Engineer: The target is acyl carrier protein from Bacillota, and the binder is an antibody Fv.

Target sequence: MRNKILQILKENVFELLNKDIDENTKLISTGYLESFDVINLITLFEKEFNIDIKLEEIELSSFETVIAMEELIKYYVK

Starting Fv: VH: EVQLVESGGGLVQPGGSLRLSCAASGFTISGRSMHWVRQAPGKGLEWVAAIKVGSGRAYYADSVKGRFTISADTSKNTAYLQMNSLRAEDTAVYYCSRFGILEELDVWGQGTLVTVSS VL: DIQMTQSPSSLSASVGDRVTITCRASQDIPKIVAWYQQKPGKAPKLLIYSTTRLQSGVPSRFSGSRSGTDFTLTISSLQPEDFATYYCQQQYSYRFTFGQGTKVEIK

Backbone model:
């Protein structure tokens, strides 16, 4: 799951293309991700993991790290 | 009060250029995405361009790519749309809008009219 | 680009009617959709974000839903101030696509 999330980030977020990031790298507080990116990422995660993410349950902090994104996705995979 | 005010519209001949400004007040454009959306007379909305103000990364509709440039100046809290090689089909009211915190295009300016005519 | 086909292009309704407007995405990719209201001579106003969420200050008679590639705006009891043009909008790969609009008129 984490490697797929990292792949999606690097393929779809220009600012991350050449960044050496891992599962603990802060992405929101550093400015690499912003709300515009998050809306796009939600669509990509829904497609990749076949889930239906409810935006009323989402905070920007859910996208702070790859670990946080993984926890979000796991919540919906069931 | 959060507000966006567009300016710079007017009458221009085909092949000409105009620069639109979008002055923001009540919030800082830093850390936001700013957008331009246009509406030809009697027609629907068409997205034109966006910029991620922090990184300067810009995105364009295919109909304007290569002719229009979106930019931002955080010191003036203002976004811009430089329009070159204007065509009659670019005639529209141009709206500036802000991408909200997970609220899509939540704030819009009043629009500025661009008329491209001989 | 993803096309958003909005239907109907116009409708006439009476105050108190239930009104339903539909947008269909041209691709079978789950999408987040926003809905905007525009009155003549005015800028668009965000009504619904994230497919189902009401923007602050929007009356609860407005609701949004999704079924597959179909996205729906519903006005449960039409009020005089709701006569306007409505647009759906989605994004994918940092591209925005609006529906062509639905004009809601007084019968």

Where is the site?

Analyst: It centres on the target's helical stretch from Ser35 to Thr43, including Phe36, with acidic residues such as Glu15 and Glu34 nearby. All structures and binding effects here are computed, not measured. Numbering is sequential along each chain rather than following an antibody scheme.

Engineer: Should heavy-chain p.Leu102Asp, in CDR-H3, go into affinity maturation?

Analyst: No; it is predicted to undermine binding severely. Leucine rests against target Val38, Ile39 and Leu60, whereas the aspartate candidate has no reliable bound pose. A charged group probably suits this hydrophobic patch poorly.

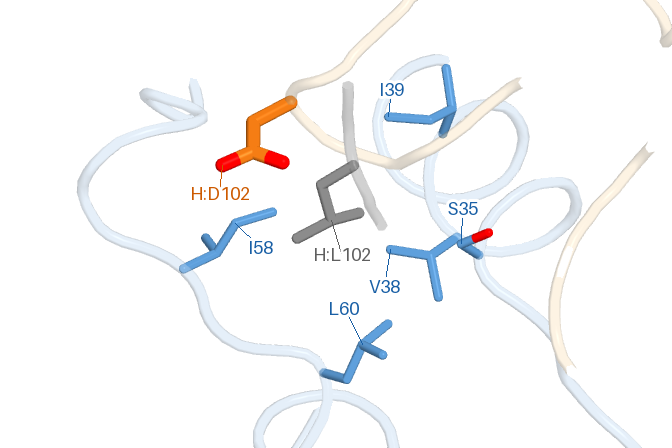
Heavy-chain p.Leu102Asp, old side chain gray and new orange, with target residues including Val38, Ile39 and Leu60 in blue. In every panel, a dashed line is a polar contact in that particular model; some don't hold up in repeat predictions, and the text doesn't count them.

Engineer: Where does heavy-chain p.Gly54Arg, in CDR-H2, stand relative to the parent sequence?

Analyst: Ahead in predicted binding, so it becomes the parent sequence. Glycine makes no lasting contact, while arginine reaches target Gly31. Heavy-chain Leu102 also gains target Glu59, and light-chain Pro30 meets target Thr43, though heavy-chain Ser33 loses a hydrogen bond to target Glu34. The longer side chain may help by widening the interface.

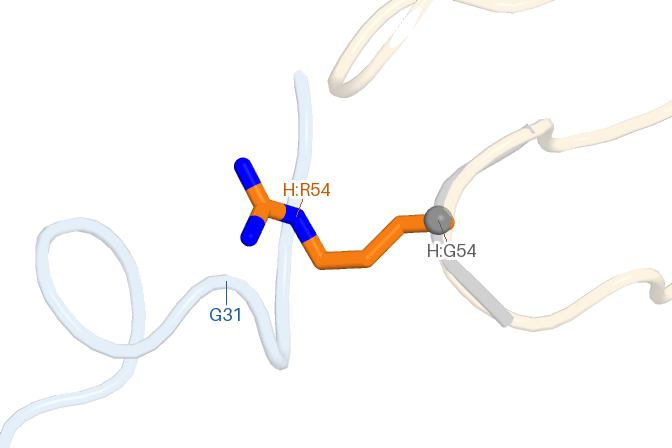
Heavy-chain p.Gly54Arg beside target Gly31.

Engineer: On this new background, what does heavy-chain p.Leu102Asp do to affinity?

Analyst: It sharply lowers predicted affinity. Leucine lies against target Val38, Ile39, Ile58, Glu59 and Leu60, with a backbone hydrogen bond to target Ser35. Aspartate holds none of these, again suggesting that the patch needs a nonpolar partner.

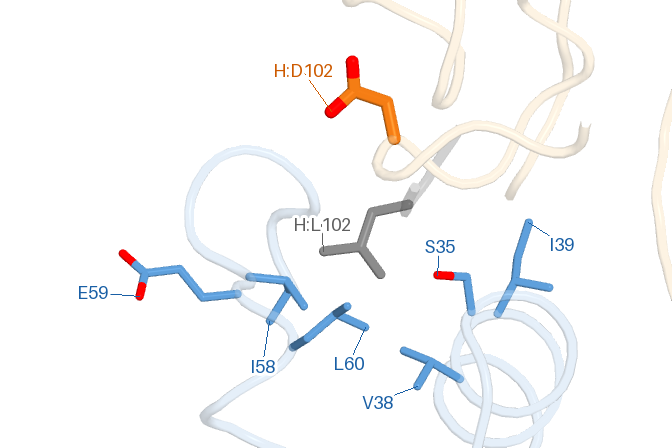
Heavy-chain p.Leu102Asp among target Ser35, Val38, Ile39, Ile58, Glu59 and Leu60.

Engineer: Do light-chain p.Lys31Arg in CDR-L1 and p.Tyr94Phe in CDR-L3 together improve or spoil binding?

Analyst: They spoil modelled binding badly. Lysine forms salt bridges with target Glu46 and Asp52 and hydrogen-bonds to the target's Ile53 backbone; arginine, despite its charge, only grazes target Thr43 and Glu46. Phenylalanine stays against target Phe36 and Asn40 but, lacking the hydroxyl, loses tyrosine's hydrogen bond to target Asp37. Either swap could be responsible.

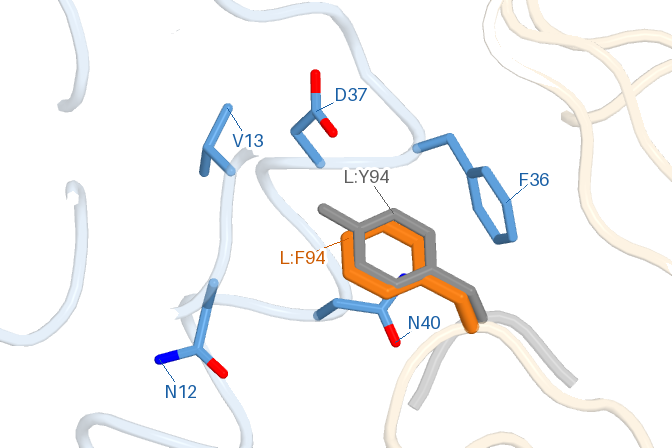
Light-chain p.Tyr94Phe near target Phe36, Asp37 and Asn40.

Engineer: Should heavy-chain p.Ala50Phe in CDR-H2 and light-chain p.Pro30Thr in CDR-L1 go forward?

Analyst: No; the pair is expected to weaken binding greatly. Phenylalanine touches target Phe36 as alanine does, but heavy-chain Ser33 and His35 lose that ring, which suggests crowding. Threonine also gives up proline's contact with target Thr43, so the blame cannot be assigned to one swap.

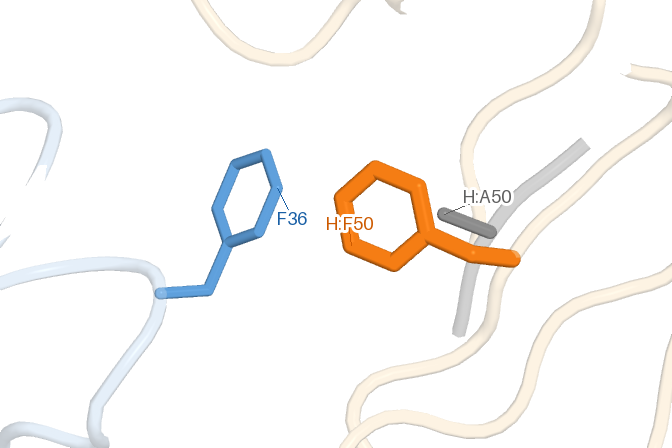
Heavy-chain p.Ala50Phe beside target Phe36.

Engineer: How does heavy-chain p.Gly100Ile, in CDR-H3, compare with the parent sequence?

Analyst: It falls behind in computed binding. Glycine's backbone hydrogen bond to target Ser35 disappears, and isoleucine finds no stable partner. Its neighbours rearrange: heavy-chain Ile101 trades target Leu60 for Val38 and Ile39, and heavy-chain Leu102 trades target Val38 for Leu55. A branched side chain may disturb a loop shape that glycine permits.

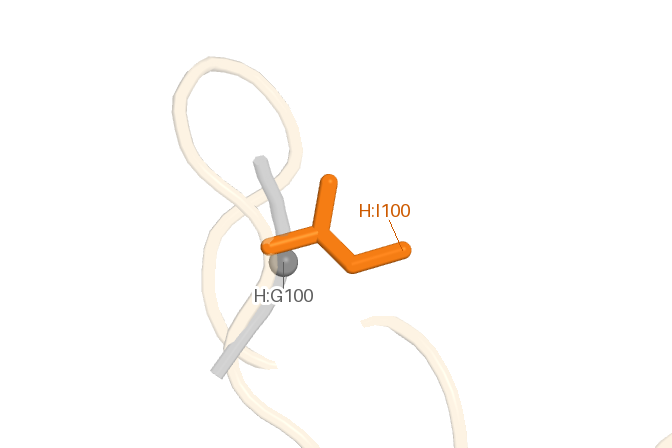
Heavy-chain p.Gly100Ile, with no target residue close enough to draw.

Engineer: What do heavy-chain p.Phe99Tyr, in CDR-H3, and light-chain p.Tyr94Gln do to affinity?

Analyst: They lower predicted affinity steeply. In the parent sequence, phenylalanine sits against target Ser35, Phe36 and Ile39, while tyrosine spans target Phe36, Asp37 and Asn40. This candidate cannot be placed reliably on the target. Adding a hydroxyl at one position or removing a ring at the other could each be costly.

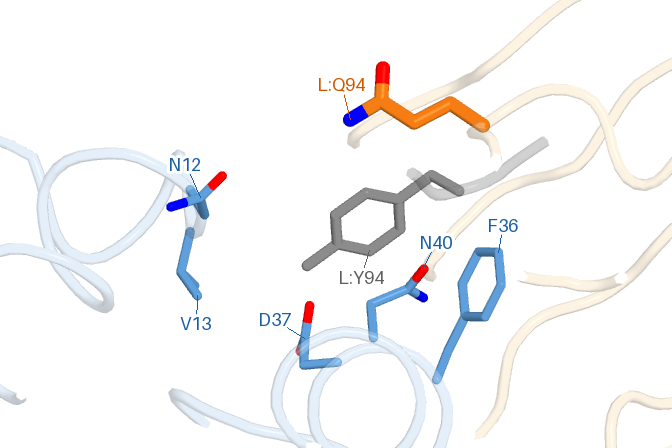
Light-chain p.Tyr94Gln, laid onto the earlier design's pose, near target Phe36, Asp37 and Asn40.

Engineer: Does light-chain p.Gln91Leu, in CDR-L3, tend to improve or spoil binding?

Analyst: Neither, by prediction, so the parent sequence stays. Both side chains touch target Phe36, and heavy-chain Leu102 loses target Glu59. The glutamine amide appears dispensable, yet a more hydrophobic replacement brings no evident benefit.

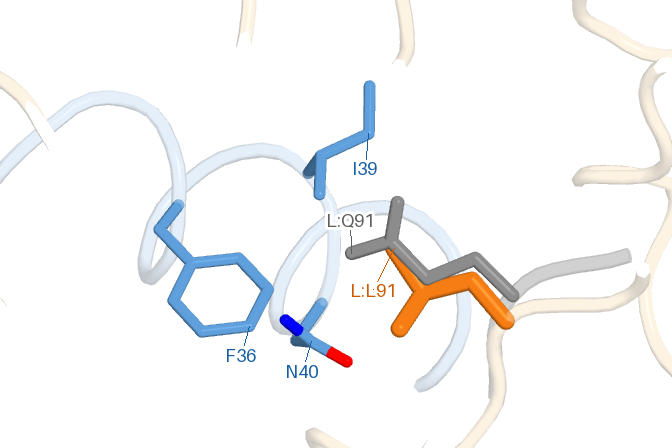
Light-chain p.Gln91Leu near target Phe36, Ile39 and Asn40.

Engineer: Should light-chain p.Tyr94Ser, on its own, go into maturation?

Analyst: No; predicted binding drops heavily, and no dependable pose emerges. Serine has a hydroxyl but is probably too short to cover target Phe36 and Asn40 or reach target Asp37 as tyrosine does. Here the loss belongs to this position alone.

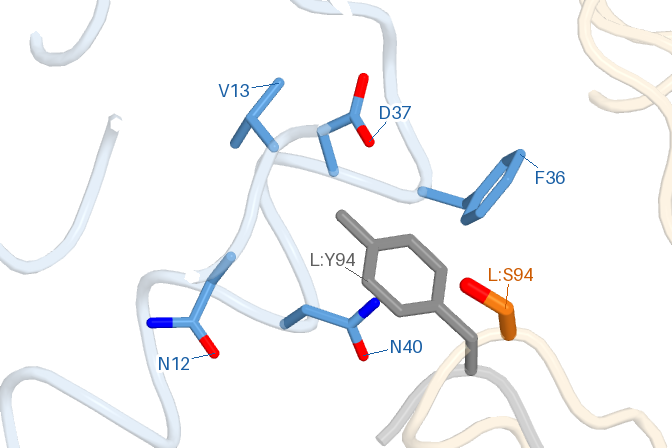
Light-chain p.Tyr94Ser near target Phe36, Asp37 and Asn40.

Engineer: Where does heavy-chain p.Gly31Lys, in CDR-H1, stand?

Analyst: Level with the parent sequence in modelled binding, and it is not kept. Glycine only brushes target Glu34, and lysine forms no persistent contact. Elsewhere, heavy-chain Arg54 gains a hydrogen bond to the target's Thr30 backbone, while light-chain Pro30 and Ile32 leave target Thr43. Placing a positive charge near an acid does not guarantee a salt bridge.

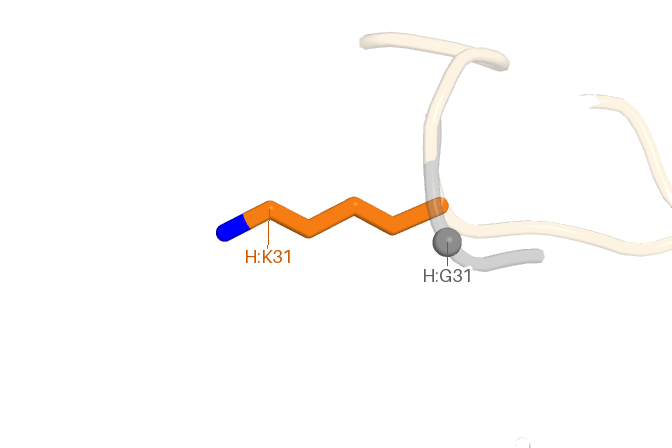
Heavy-chain p.Gly31Lys, with no target residue near enough to show.

Engineer: What happens to affinity with light-chain p.Arg53Tyr, in CDR-L2, plus light-chain p.Tyr94Asn?

Analyst: It is predicted to fall a long way. Arginine's salt bridge to target Glu56 gives way to tyrosine packing and hydrogen bonding at target Leu55. Asparagine keeps target Phe36 but loses Asp37 and Asn40. That fits the other swaps of light-chain Tyr94, although the missing salt bridge may contribute.

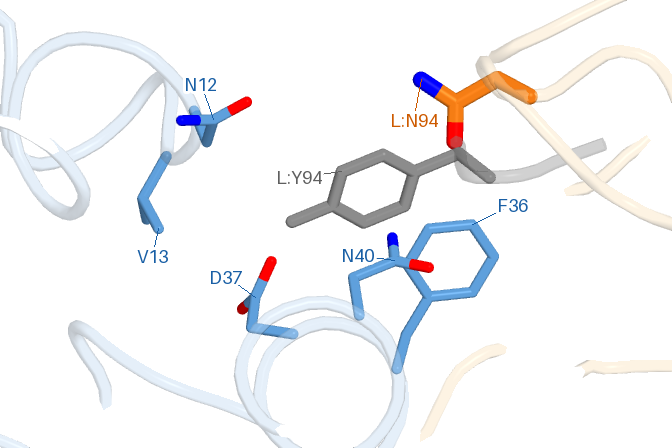
Light-chain p.Tyr94Asn near target Phe36, Asp37 and Asn40.

Engineer: Does light-chain p.Arg53Lys, with p.Ser93Gly in CDR-L3, improve or spoil binding?

Analyst: The pair improves computed binding, and both swaps enter the parent sequence. Lysine preserves the salt bridge to target Glu56. Glycine loses serine's backbone hydrogen bond to target Asn40 and only skims that residue and target Phe36, while light-chain Lys31 adds packing against target Glu46. These contacts do not clearly explain the gain, and neither swap is isolated.

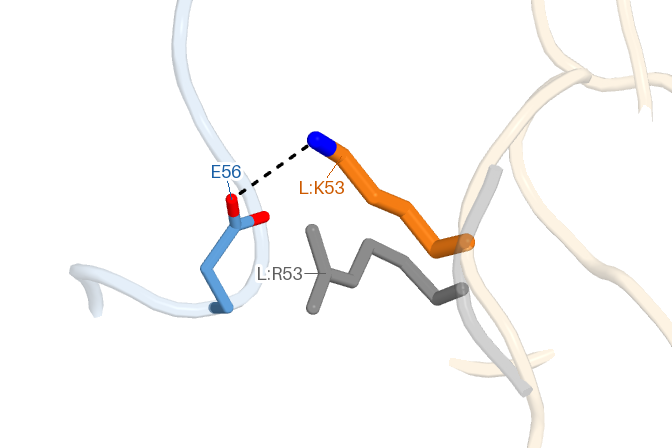
Light-chain p.Arg53Lys beside target Glu56.

Engineer: Should light-chain p.Val33Leu in CDR-L1 and p.Tyr49Ile in the light-chain framework go forward?

Analyst: Yes; together they are predicted to boost binding, and this candidate becomes the parent sequence. Neither valine nor leucine steadily touches the target. Isoleucine has only a faint contact with target Leu55, where tyrosine rests against it, and light-chain Ile32 loses target Thr43. Better packing within the antibody is possible, but the interface contacts offer no explanation.

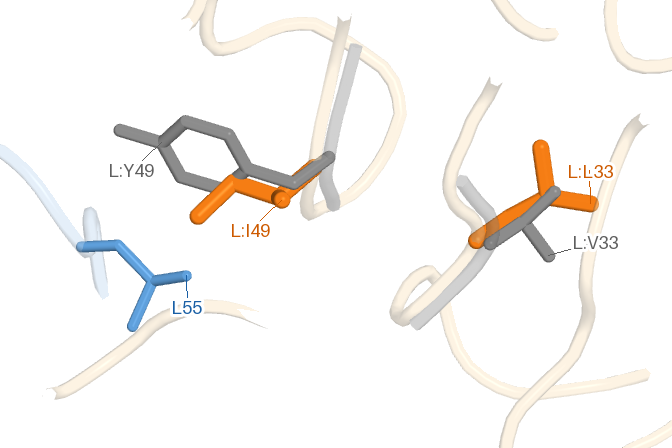
Light-chain p.Tyr49Ile and p.Val33Leu with target Leu55.

Engineer: Where do heavy-chain p.Val53Arg, in CDR-H2, and heavy-chain p.Phe99Leu leave the candidate?

Analyst: Far behind the parent sequence in predicted binding. Arginine packs against target Glu34 and makes a backbone hydrogen bond there, where valine hardly reaches. Leucine keeps target Ser35 and Phe36 but misses Ile39. Heavy-chain Ser33 and Leu102 lose their backbone hydrogen bonds to target Glu34 and Ser35, respectively. New contacts, such as heavy-chain Ile101 bonding to target Ser35, apparently fail to compensate, and either swap may be the cause.

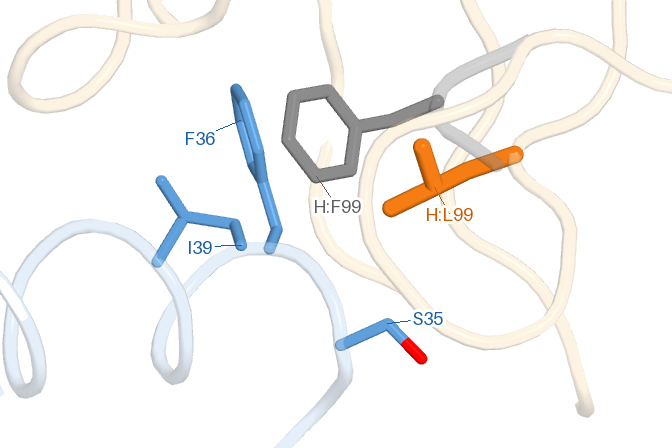
Heavy-chain p.Phe99Leu near target Ser35, Phe36 and Ile39.

Engineer: What do heavy-chain p.Ala50Ser and p.Arg57Gln, both in CDR-H2, do to affinity?

Analyst: Nothing meaningful; expected affinity holds steady, and the parent sequence stays. Serine still meets target Phe36, and glutamine still meets target Phe14. Light-chain Tyr92 and Gly93 pick up contacts with target Thr43 and Asn40, respectively. Serine is probably small enough to fit, and the Phe14 contact seems not to need a charge.

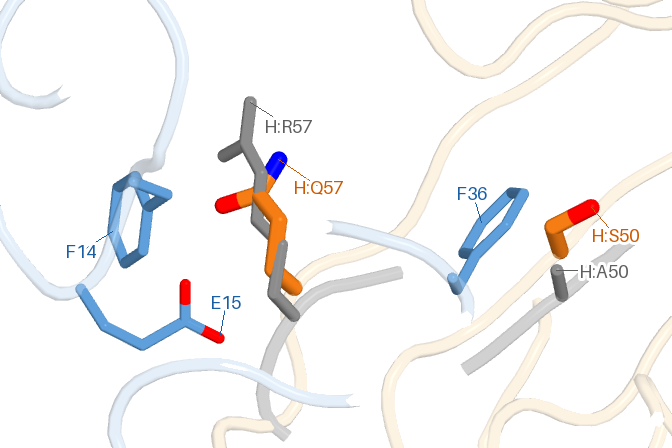
Heavy-chain p.Arg57Gln and p.Ala50Ser with target Phe14, Glu15 and Phe36.

Engineer: Which design is best overall?

Analyst: The one carrying heavy-chain p.Gly54Arg and light-chain p.Val33Leu, p.Tyr49Ile, p.Arg53Lys and p.Ser93Gly. Its predicted binding is far better than the starting design's, and its interface is modelled with confidence.

Final Fv: VH: EVQLVESGGGLVQPGGSLRLSCAASGFTISGRSMHWVRQAPGKGLEWVAAIKVRSGRAYYADSVKGRFTISADTSKNTAYLQMNSLRAEDTAVYYCSRFGILEELDVWGQGTLVTVSS VL: DIQMTQSPSSLSASVGDRVTITCRASQDIPKILAWYQQKPGKAPKLLIISTTKLQSGVPSRFSGSRSGTDFTLTISSLQPEDFATYYCQQQYGYRFTFGQGTKVEIK

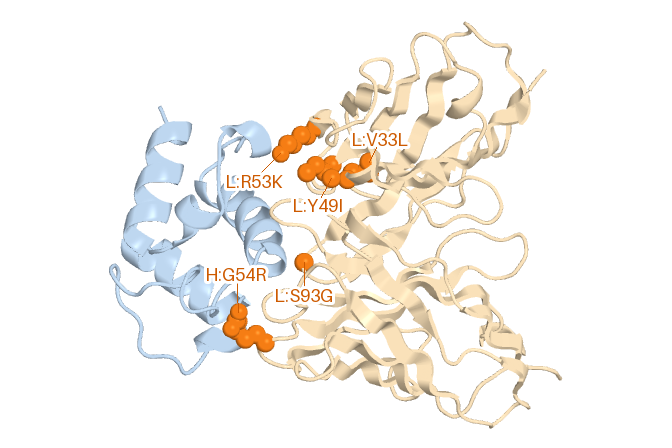
The final complex, target pale blue and binder pale orange, with side chains that differ from the start as orange spheres.

Engineer: What does this target want from a binder?

Analyst: The predictions favor enclosing target Phe36 with rings from heavy-chain His35, Tyr59 and Phe99 and light-chain Tyr94 and Phe96, with a small residue at heavy-chain position 50. Light-chain Tyr94 also hydrogen-bonds to target Asp37, and every candidate replacing it fares much worse. In CDR-H3, they favor hydrophobic heavy-chain Leu102 against the target's Val38 and Leu60 patch, with heavy-chain Gly100 keeping its backbone bond to target Ser35.

Around that core, they favor positive charges with definite partners: heavy-chain Lys52 with target Glu15 and Asp37, and light-chain Lys31 with target Glu46 and Asp52. Heavy-chain Arg54 adds reach to target Gly31. They argue against an acid in the hydrophobic patch, a bulky replacement for heavy-chain Gly100 and shortening light-chain Tyr94. Less certainly, because the evidence comes from paired swaps, they also discourage crowding target Phe36 or altering heavy-chain Phe99.